Mutating a minibinder against a hemerythrin domain protein

The target is a hemerythrin domain-containing protein from Nannocystis pusilla, possibly a single domain of it: MPPLVCELTAHARAKEAVLYGHLLHDERARSRVVEALQELERIRAALTDLELLPAGDDKWPSRLAALADAVRNHFRVEKVELLAIARQALSKAQATELAASYLAERTRIKADLSCFAESR

The starting binder has 74 residues: MKKKKKERKKLLKYYLLRYMLRSEQIFDLWMENPYDDEKAEKKLAEEEKKLEELEKQVIEKAEKIYKEMLEEDE

Backbone model:
């Protein structure tokens, strides 16, 4: 798997498994978690659509702008809304544990995907 | 000609993936310091500003590459 794709896949899977999986069960955060999952799927679909779009298609500029907007908006929603709700819903100790679990899971997934072994 | 279009498509994909990875790297910094003080927040703000500049560069390069591809079809 190419290194950039491998890193992005590990980030997405770790967020889904740890951060979103935990917050999905919190009544205050649930609707935002659902929105974040939908945004991730829209980004994946937009990237695939852009990769499949023929060179020279007049939709290239609008599809590129849409992908960039989707990525920027997803980052903003996570930072401003989702993580803010998590900080209100979780104690400092719980939030620290969740963050540590996310980073550990990301590391495990990168190892499982062999992100660096296939590039060599 | 077909080789040039394939290489420009690869270059564009590379820049888009780098932008997306940079965004995820900033999220990781946020997760590492979720309740840190003013220093951590200042560092994140600086990295977010760099991401905004990278976004502008990616869009500019993509538009240039797209225009070059159109000119080659004529």
């Amino acid at each position: 798997m190419p290194p950039l794709v491998c890193e992005l896949t590990a980030h997405a899977r770790a967020k889904e498994a740890v951060l979103y999986g935990h917050l999905l069960h919190d009544e205050r955060a649930r609707s935002r978690v659902v929105e974040a999952l939908q945004e991730l799927e829209r980004i994946r679909a937009a990237l695939t659509d852009l990769e499949l779009l023929p060179a020279g298609d007049d939709k290239w500029p609008s599809r590129l702008a849409a992908l960039a907007d989707a990525v920027r908006n997803h980052f903003r929603v996570e930072k401003v809304e989702l993580l803010a709700i998590a900080r209100q819903a979780l104690s400092k100790a719980q939030a620290t544990e969740l963050a540590a679990s996310y980073l550990a899971e990301r590391t495990r997934i990168k190892a499982d995907l062999s992100c660096f072994a296939e590039s060599r | 000609m077909k080789k040039k279009k394939k290489e420009r498509k690869k270059l564009l994909k590379y820049y888009l993936l780098r932008y997306m990875l940079r965004s995820e790297q900033i999220f990781d910094l946020w997760m590492e310091n979720p309740y840190d003080d003013e220093k951590a927040e200042k560092k994140l703000a600086e990295e977010e500003k760099k991401l905004e500049e990278l976004e502008k560069q990616v869009i500019e390069k993509a538009e240039k590459i797209y225009k070059e591809m159109l000119e080659e079809d004529e």

The binder's two helices lie across a mostly helical site, from target Trp60 past Phe75 to Tyr102. Structures and outcomes alike are computed, by comparing predicted interfaces, and none is measured. Each round mutates the incumbent, the best design so far. Mutated residues are the binder's, and their contact partners are the target's.

What does Trp30→Asp do, when the tryptophan lies against Lys79, Leu83 and Arg87? Predicted binding stays about the same, and the incumbent stands. Asp30 still touches Leu83 and forms a salt bridge and a backbone hydrogen bond with Arg87, perhaps offsetting the lost ring.

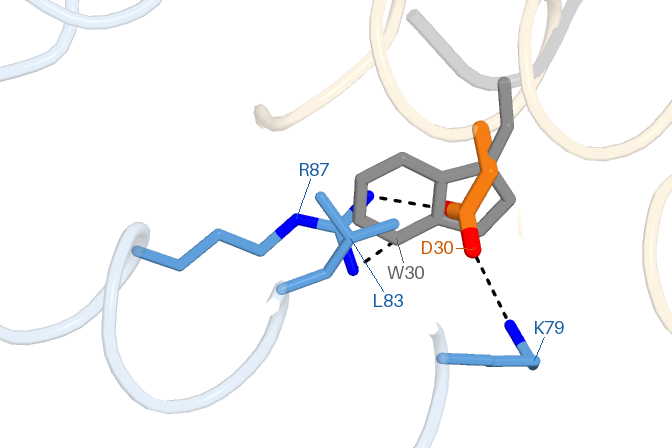
Trp30→Asp near Lys79, Leu83 and Arg87, with the old side chain gray, the new one orange and target residues blue. Each close-up shows one of several predicted models, with close polar atoms joined by dashes; the text counts only contacts that most of the models share.

In Lys9→Met + Glu24→Thr, the lysine touches Trp60 and hydrogen-bonds to Leu53's backbone, while the glutamate touches His11 and pairs with Lys15. What follows? Little changes in predicted binding, so neither is kept. Met9 has no steady partner and Thr24 retains only His11, suggesting that those polar links are dispensable.

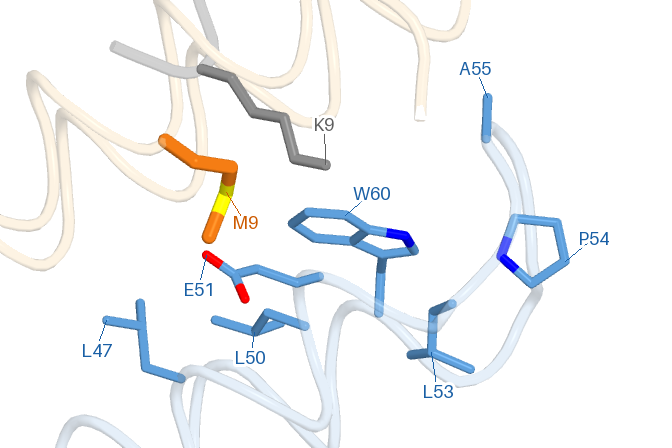
Lys9→Met near target Leu53 and Trp60.

How does Leu17→His + Tyr66→Lys fare, with the leucine resting on Leu4 and the tyrosine on Trp60 and Pro61? Predicted binding holds level, and the incumbent stays. His17 still meets Leu4 and Lys66 meets Pro61, so both positions seem to tolerate polar side chains.

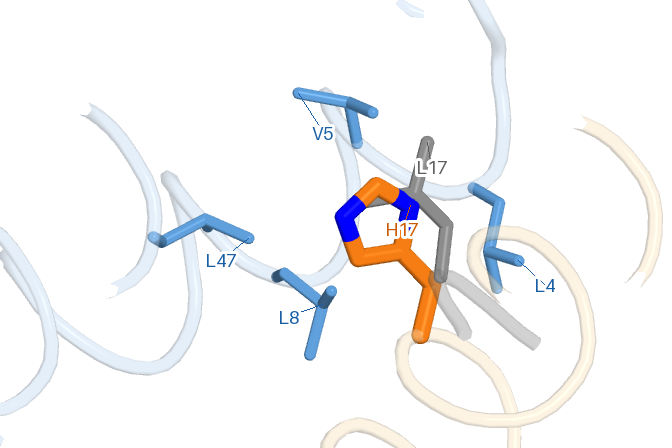
Leu17→His near target Leu4 and Leu8.

Met20 contacts Leu8, Leu47 and Val71, and Ile26 contacts Phe75. What about Met20→Ile + Ile26→Tyr? The pair leaves predicted binding much as it was and is dropped. Ile20 reaches only Leu8, and Tyr26 grazes Lys79 and Leu83. Gains elsewhere, including a hydrogen bond from binder Glu24 to His11, may compensate.

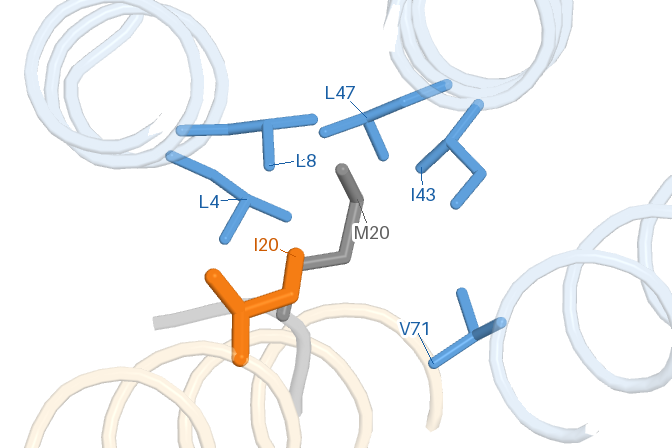
Met20→Ile near target Leu8, Leu47 and Val71.

What comes of Ser23→Tyr + Ile65→Phe, where the serine only brushes Val71 and Phe75 and the isoleucine has no steady partner? Predicted binding is stronger, making this the incumbent. Tyr23 lies against Phe75 and Glu78 and hydrogen-bonds to the latter, while Phe65 finds no steady contact. A ring filling space that serine left open is the likely reason, though neither mutation is tested alone.

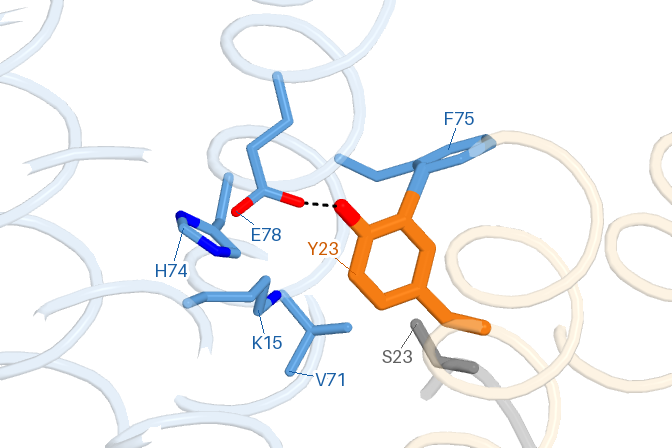
Ser23→Tyr near target Phe75 and Glu78.

Lys13 forms a salt bridge with Glu51, and Phe27 nestles among Lys15, Leu19, Leu83 and Tyr102. What happens with Lys13→Arg + Phe27→Tyr? Predicted binding is weaker, and both are discarded. The binder cannot be placed reliably, so there are no contacts to explain why. An added hydroxyl might fit poorly in Phe27's largely nonpolar pocket, but the arginine could also be responsible.

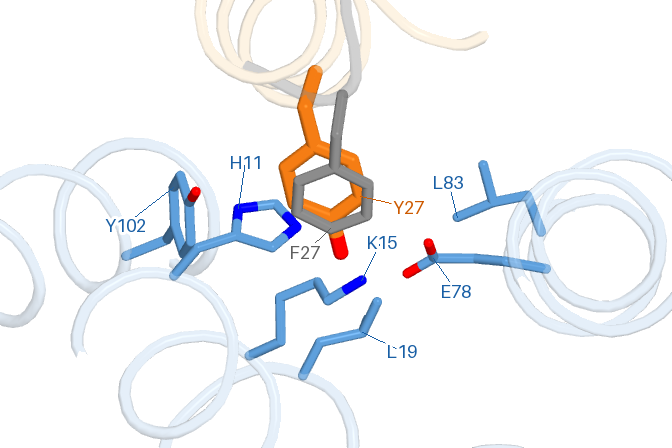
Phe27→Tyr near target Lys15, Leu19, Leu83 and Tyr102.

Glu55, on the second helix, pairs with Arg72. What does Glu55→Tyr do? Predicted binding becomes far stronger, and the mutation joins the incumbent. Tyr55 spreads over Ala68, Asp69 and Arg72 and hydrogen-bonds to Asp69, while binder Leu16 also gains Ala68. Covering this helix face with a polar-tipped ring appears to be worth more than an exposed salt bridge.

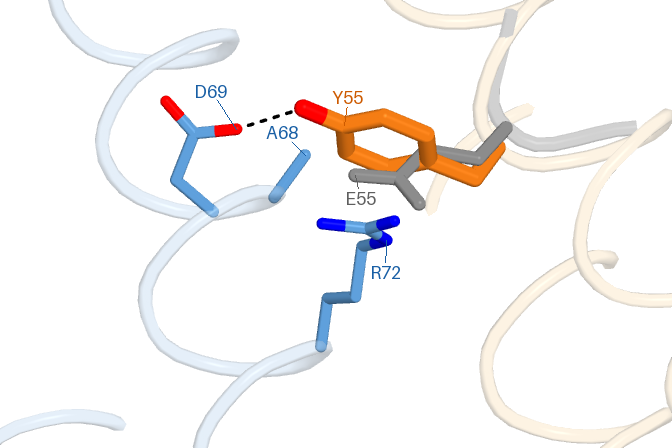
Glu55→Tyr near target Ala68, Asp69 and Arg72.

And Lys13→Leu + Tyr66→Glu, with the lysine paired to Glu51 and the tyrosine on Pro61? This design takes over as incumbent, with stronger predicted binding. Leu13 lightly touches Leu47, Leu50, Glu51 and Leu64, and Glu66 keeps Pro61. Leucine may suit these mostly nonpolar neighbours, but such faint contacts explain little, and either mutation could be the cause.

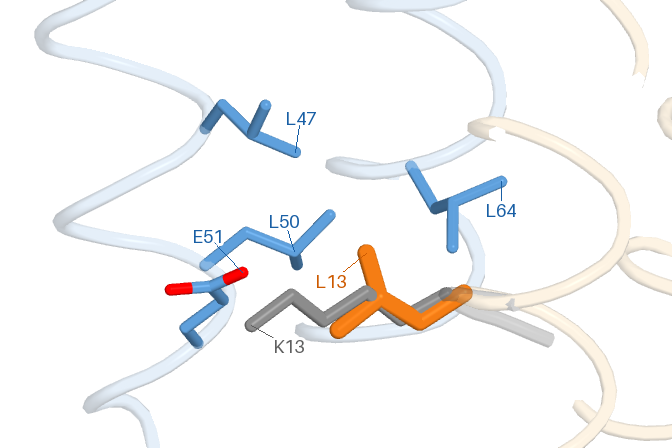
Lys13→Leu near target Leu47, Leu50, Glu51 and Leu64.

Met20 now touches Leu8, Val71 and Phe75, and Tyr55 covers Ala68, Asp69 and Arg72. How does Met20→Trp + Tyr55→Ile compare? It gives weaker predicted binding and is set aside. Trp20 adds Ile43, while Ile55 keeps Ala68 and Arg72 but loses Asp69 and its hydrogen bond. That loss is a plausible cause, though the bulky tryptophan may also crowd the interface.

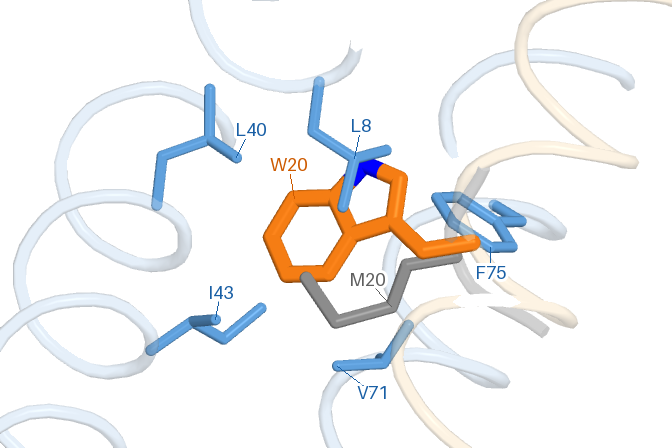
Met20→Trp near target Leu8, Ile43, Val71 and Phe75.

What is the effect of Lys5→His + Lys56→Gln, given that Lys5 touches Ala55 and Lys56 has no steady partner? Predicted binding hardly moves, so the lysines remain. His5 adds Gly56 and Gln56 gains nothing, and both positions are probably too peripheral to matter.

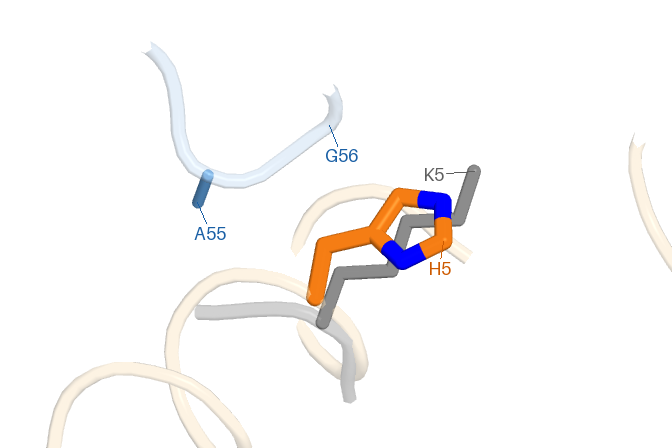
Lys5→His near target Ala55 and Gly56.

Met69 lies along Gly56, Asp58, Trp60 and Pro61. What does Met69→Ile change? Very little in predicted binding, and methionine stays. Ile69 loses only Gly56, so either nonpolar side chain seems able to cover Trp60 and Pro61.

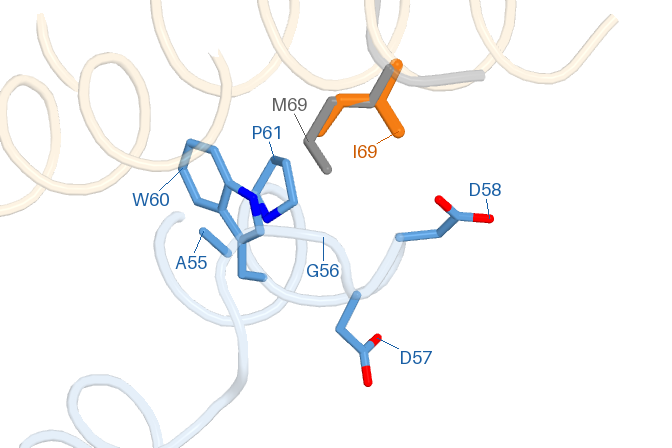
Met69→Ile near target Gly56, Asp58, Trp60 and Pro61.

How about Ile59→Lys, at a residue resting on Ala65? Predicted binding is comparable, leaving the incumbent in place. Lys59 keeps Ala65 and adds a salt bridge with Asp69, which may gain little because water competes for exposed charges.

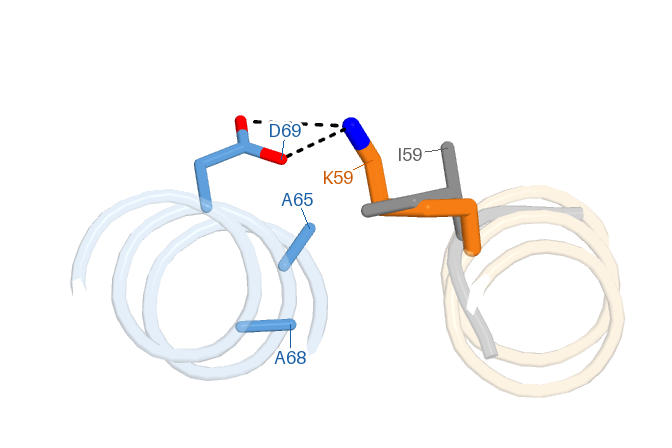
Ile59→Lys near target Ala65 and Asp69.

Lys6 touches Ala55, and Leu16 sits against Leu64, Leu67 and Ala68. What results from Lys6→Arg + Leu16→Ile? There is no clear shift in predicted binding, and neither is adopted. Arg6 skims Ala55 and Ile16 keeps the leucine's partners, so this nonpolar patch apparently accepts either shape.

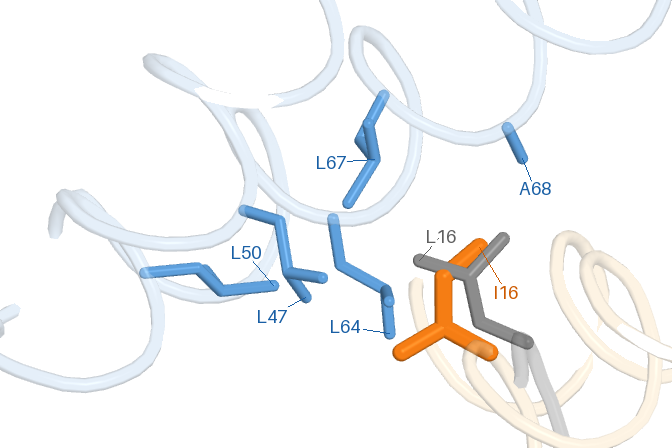
Leu16→Ile near target Leu64, Leu67 and Ala68.

What does Trp30→Asp + Glu53→Lys do, now that Trp30 rests on Leu83 alone and Glu53 has no steady partner? Predicted binding is essentially unchanged, as is the incumbent. Asp30 pairs with Lys79 and Arg87, while Lys53 stays out of contact. Again, charge pairing seems an even trade for the ring.

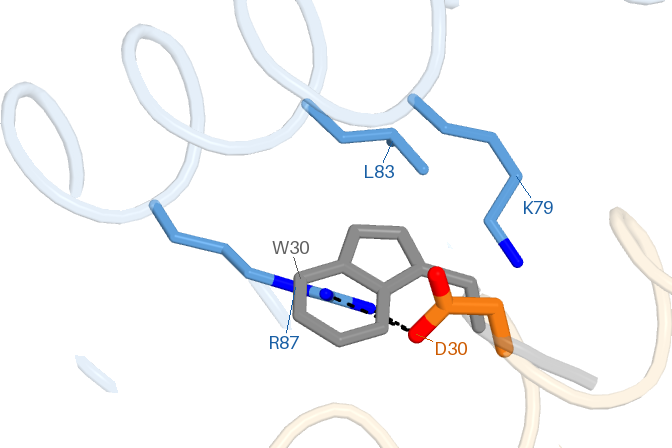
Trp30→Asp near target Lys79, Leu83 and Arg87.

With Lys6 still against Ala55, how does Lys6→Phe fare? The two designs have similar predicted binding, so lysine is retained. Phe6 only grazes Ala55, and this loop probably offers no pocket for a ring.

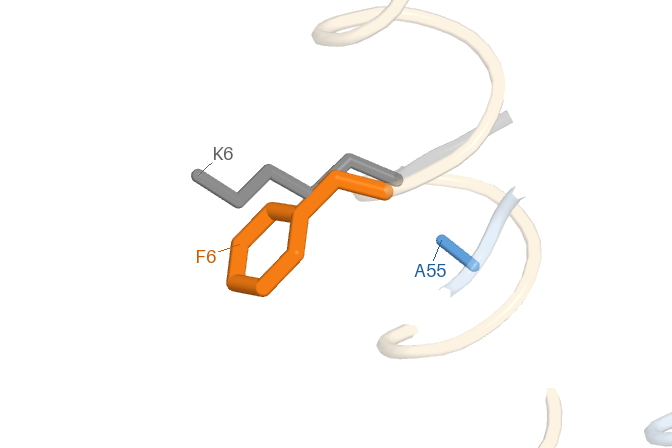
Lys6→Phe near target Ala55.

Tyr23 lies on Phe75 and hydrogen-bonds to Glu78, and Ala62 brushes Pro61 and Ala65. What follows from Tyr23→Phe + Ala62→Gly? Predicted binding stays level, and the incumbent holds. Phe23 contacts His74, Phe75 and Glu78 without the hydrogen bond, and Gly62 remains marginal. The ring at position 23 thus appears to matter more than its hydroxyl.

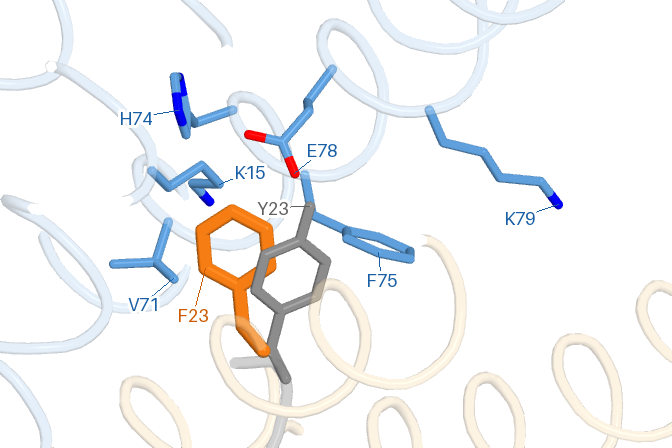
Tyr23→Phe near target His74, Phe75 and Glu78.

Glu24 touches His11 and pairs with Lys15, and Phe27 sits among Lys15, Leu19, Leu83 and Tyr102. What of Glu24→Arg + Phe27→Ile? Predicted binding is far weaker, and the pair is rejected. Arg24 pairs with Glu7 but comes close to the like charge of Arg106. Ile27 leaves the phenylalanine's partners for His11 and Phe75. Repulsion and a vacated pocket could both contribute. Threonine was tolerated at position 24, so losing the Lys15 bridge is unlikely to be the whole explanation.

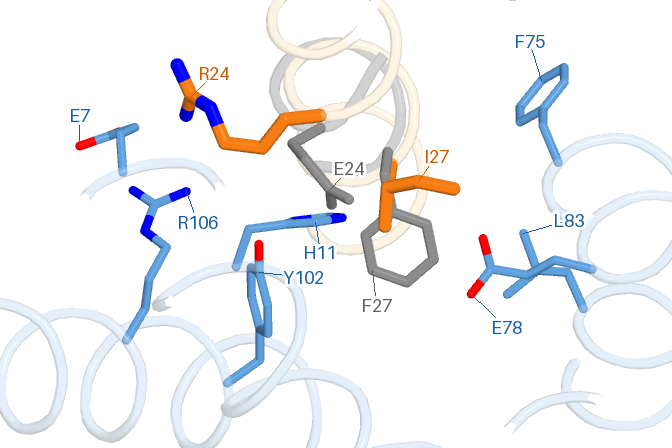
Glu24→Arg + Phe27→Ile near target Glu7, His11, Leu83, Tyr102 and Arg106.

The best design carries Lys13→Leu + Ser23→Tyr + Glu55→Tyr + Ile65→Phe + Tyr66→Glu, and its predicted binding is far stronger than the starting binder's: MKKKKKERKKLLLYYLLRYMLRYEQIFDLWMENPYDDEKAEKKLAEEEKKLEELYKQVIEKAEKFEKEMLEEDE

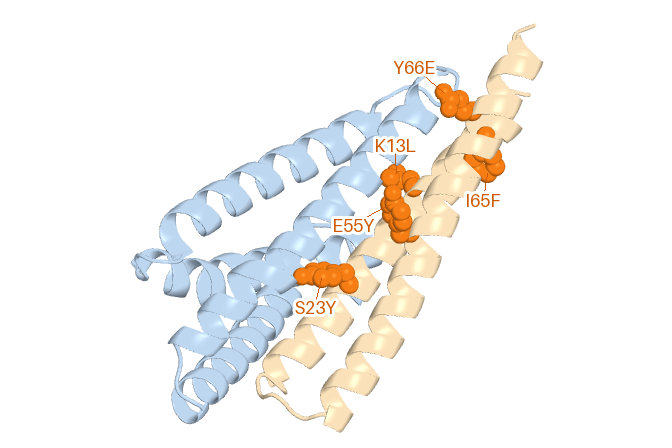
The final complex, with the target pale blue, the binder pale orange and the changed side chains as orange spheres.

The predictions favor aromatic rings at three binder positions. Tyrosine at 55, covering target Ala68, Asp69 and Arg72, has the clearest support. Position 23 takes tyrosine or phenylalanine against target Phe75 and Glu78. Position 27 is best left as phenylalanine, beside target Leu19, Leu83 and Tyr102, since both designs that replace it have weaker predicted binding, although each carries a second mutation.

Around these rings, the modelled interface uses medium-sized nonpolar side chains: binder 16 on target Leu64 and Leu67, binder 20 on target Leu8 and Val71, and binder 69 on target Trp60. Leucine at 13 and glutamate at 66 help as a pair. Binder positions 5, 6, 30 and 59 tolerate change, and extra salt bridges at 30 and 59 bring no predicted gain. The predictions argue against combining a bulky residue at 20 with loss of the ring at 55, disturbing Phe27, or placing a positive charge at 24, near target Arg106.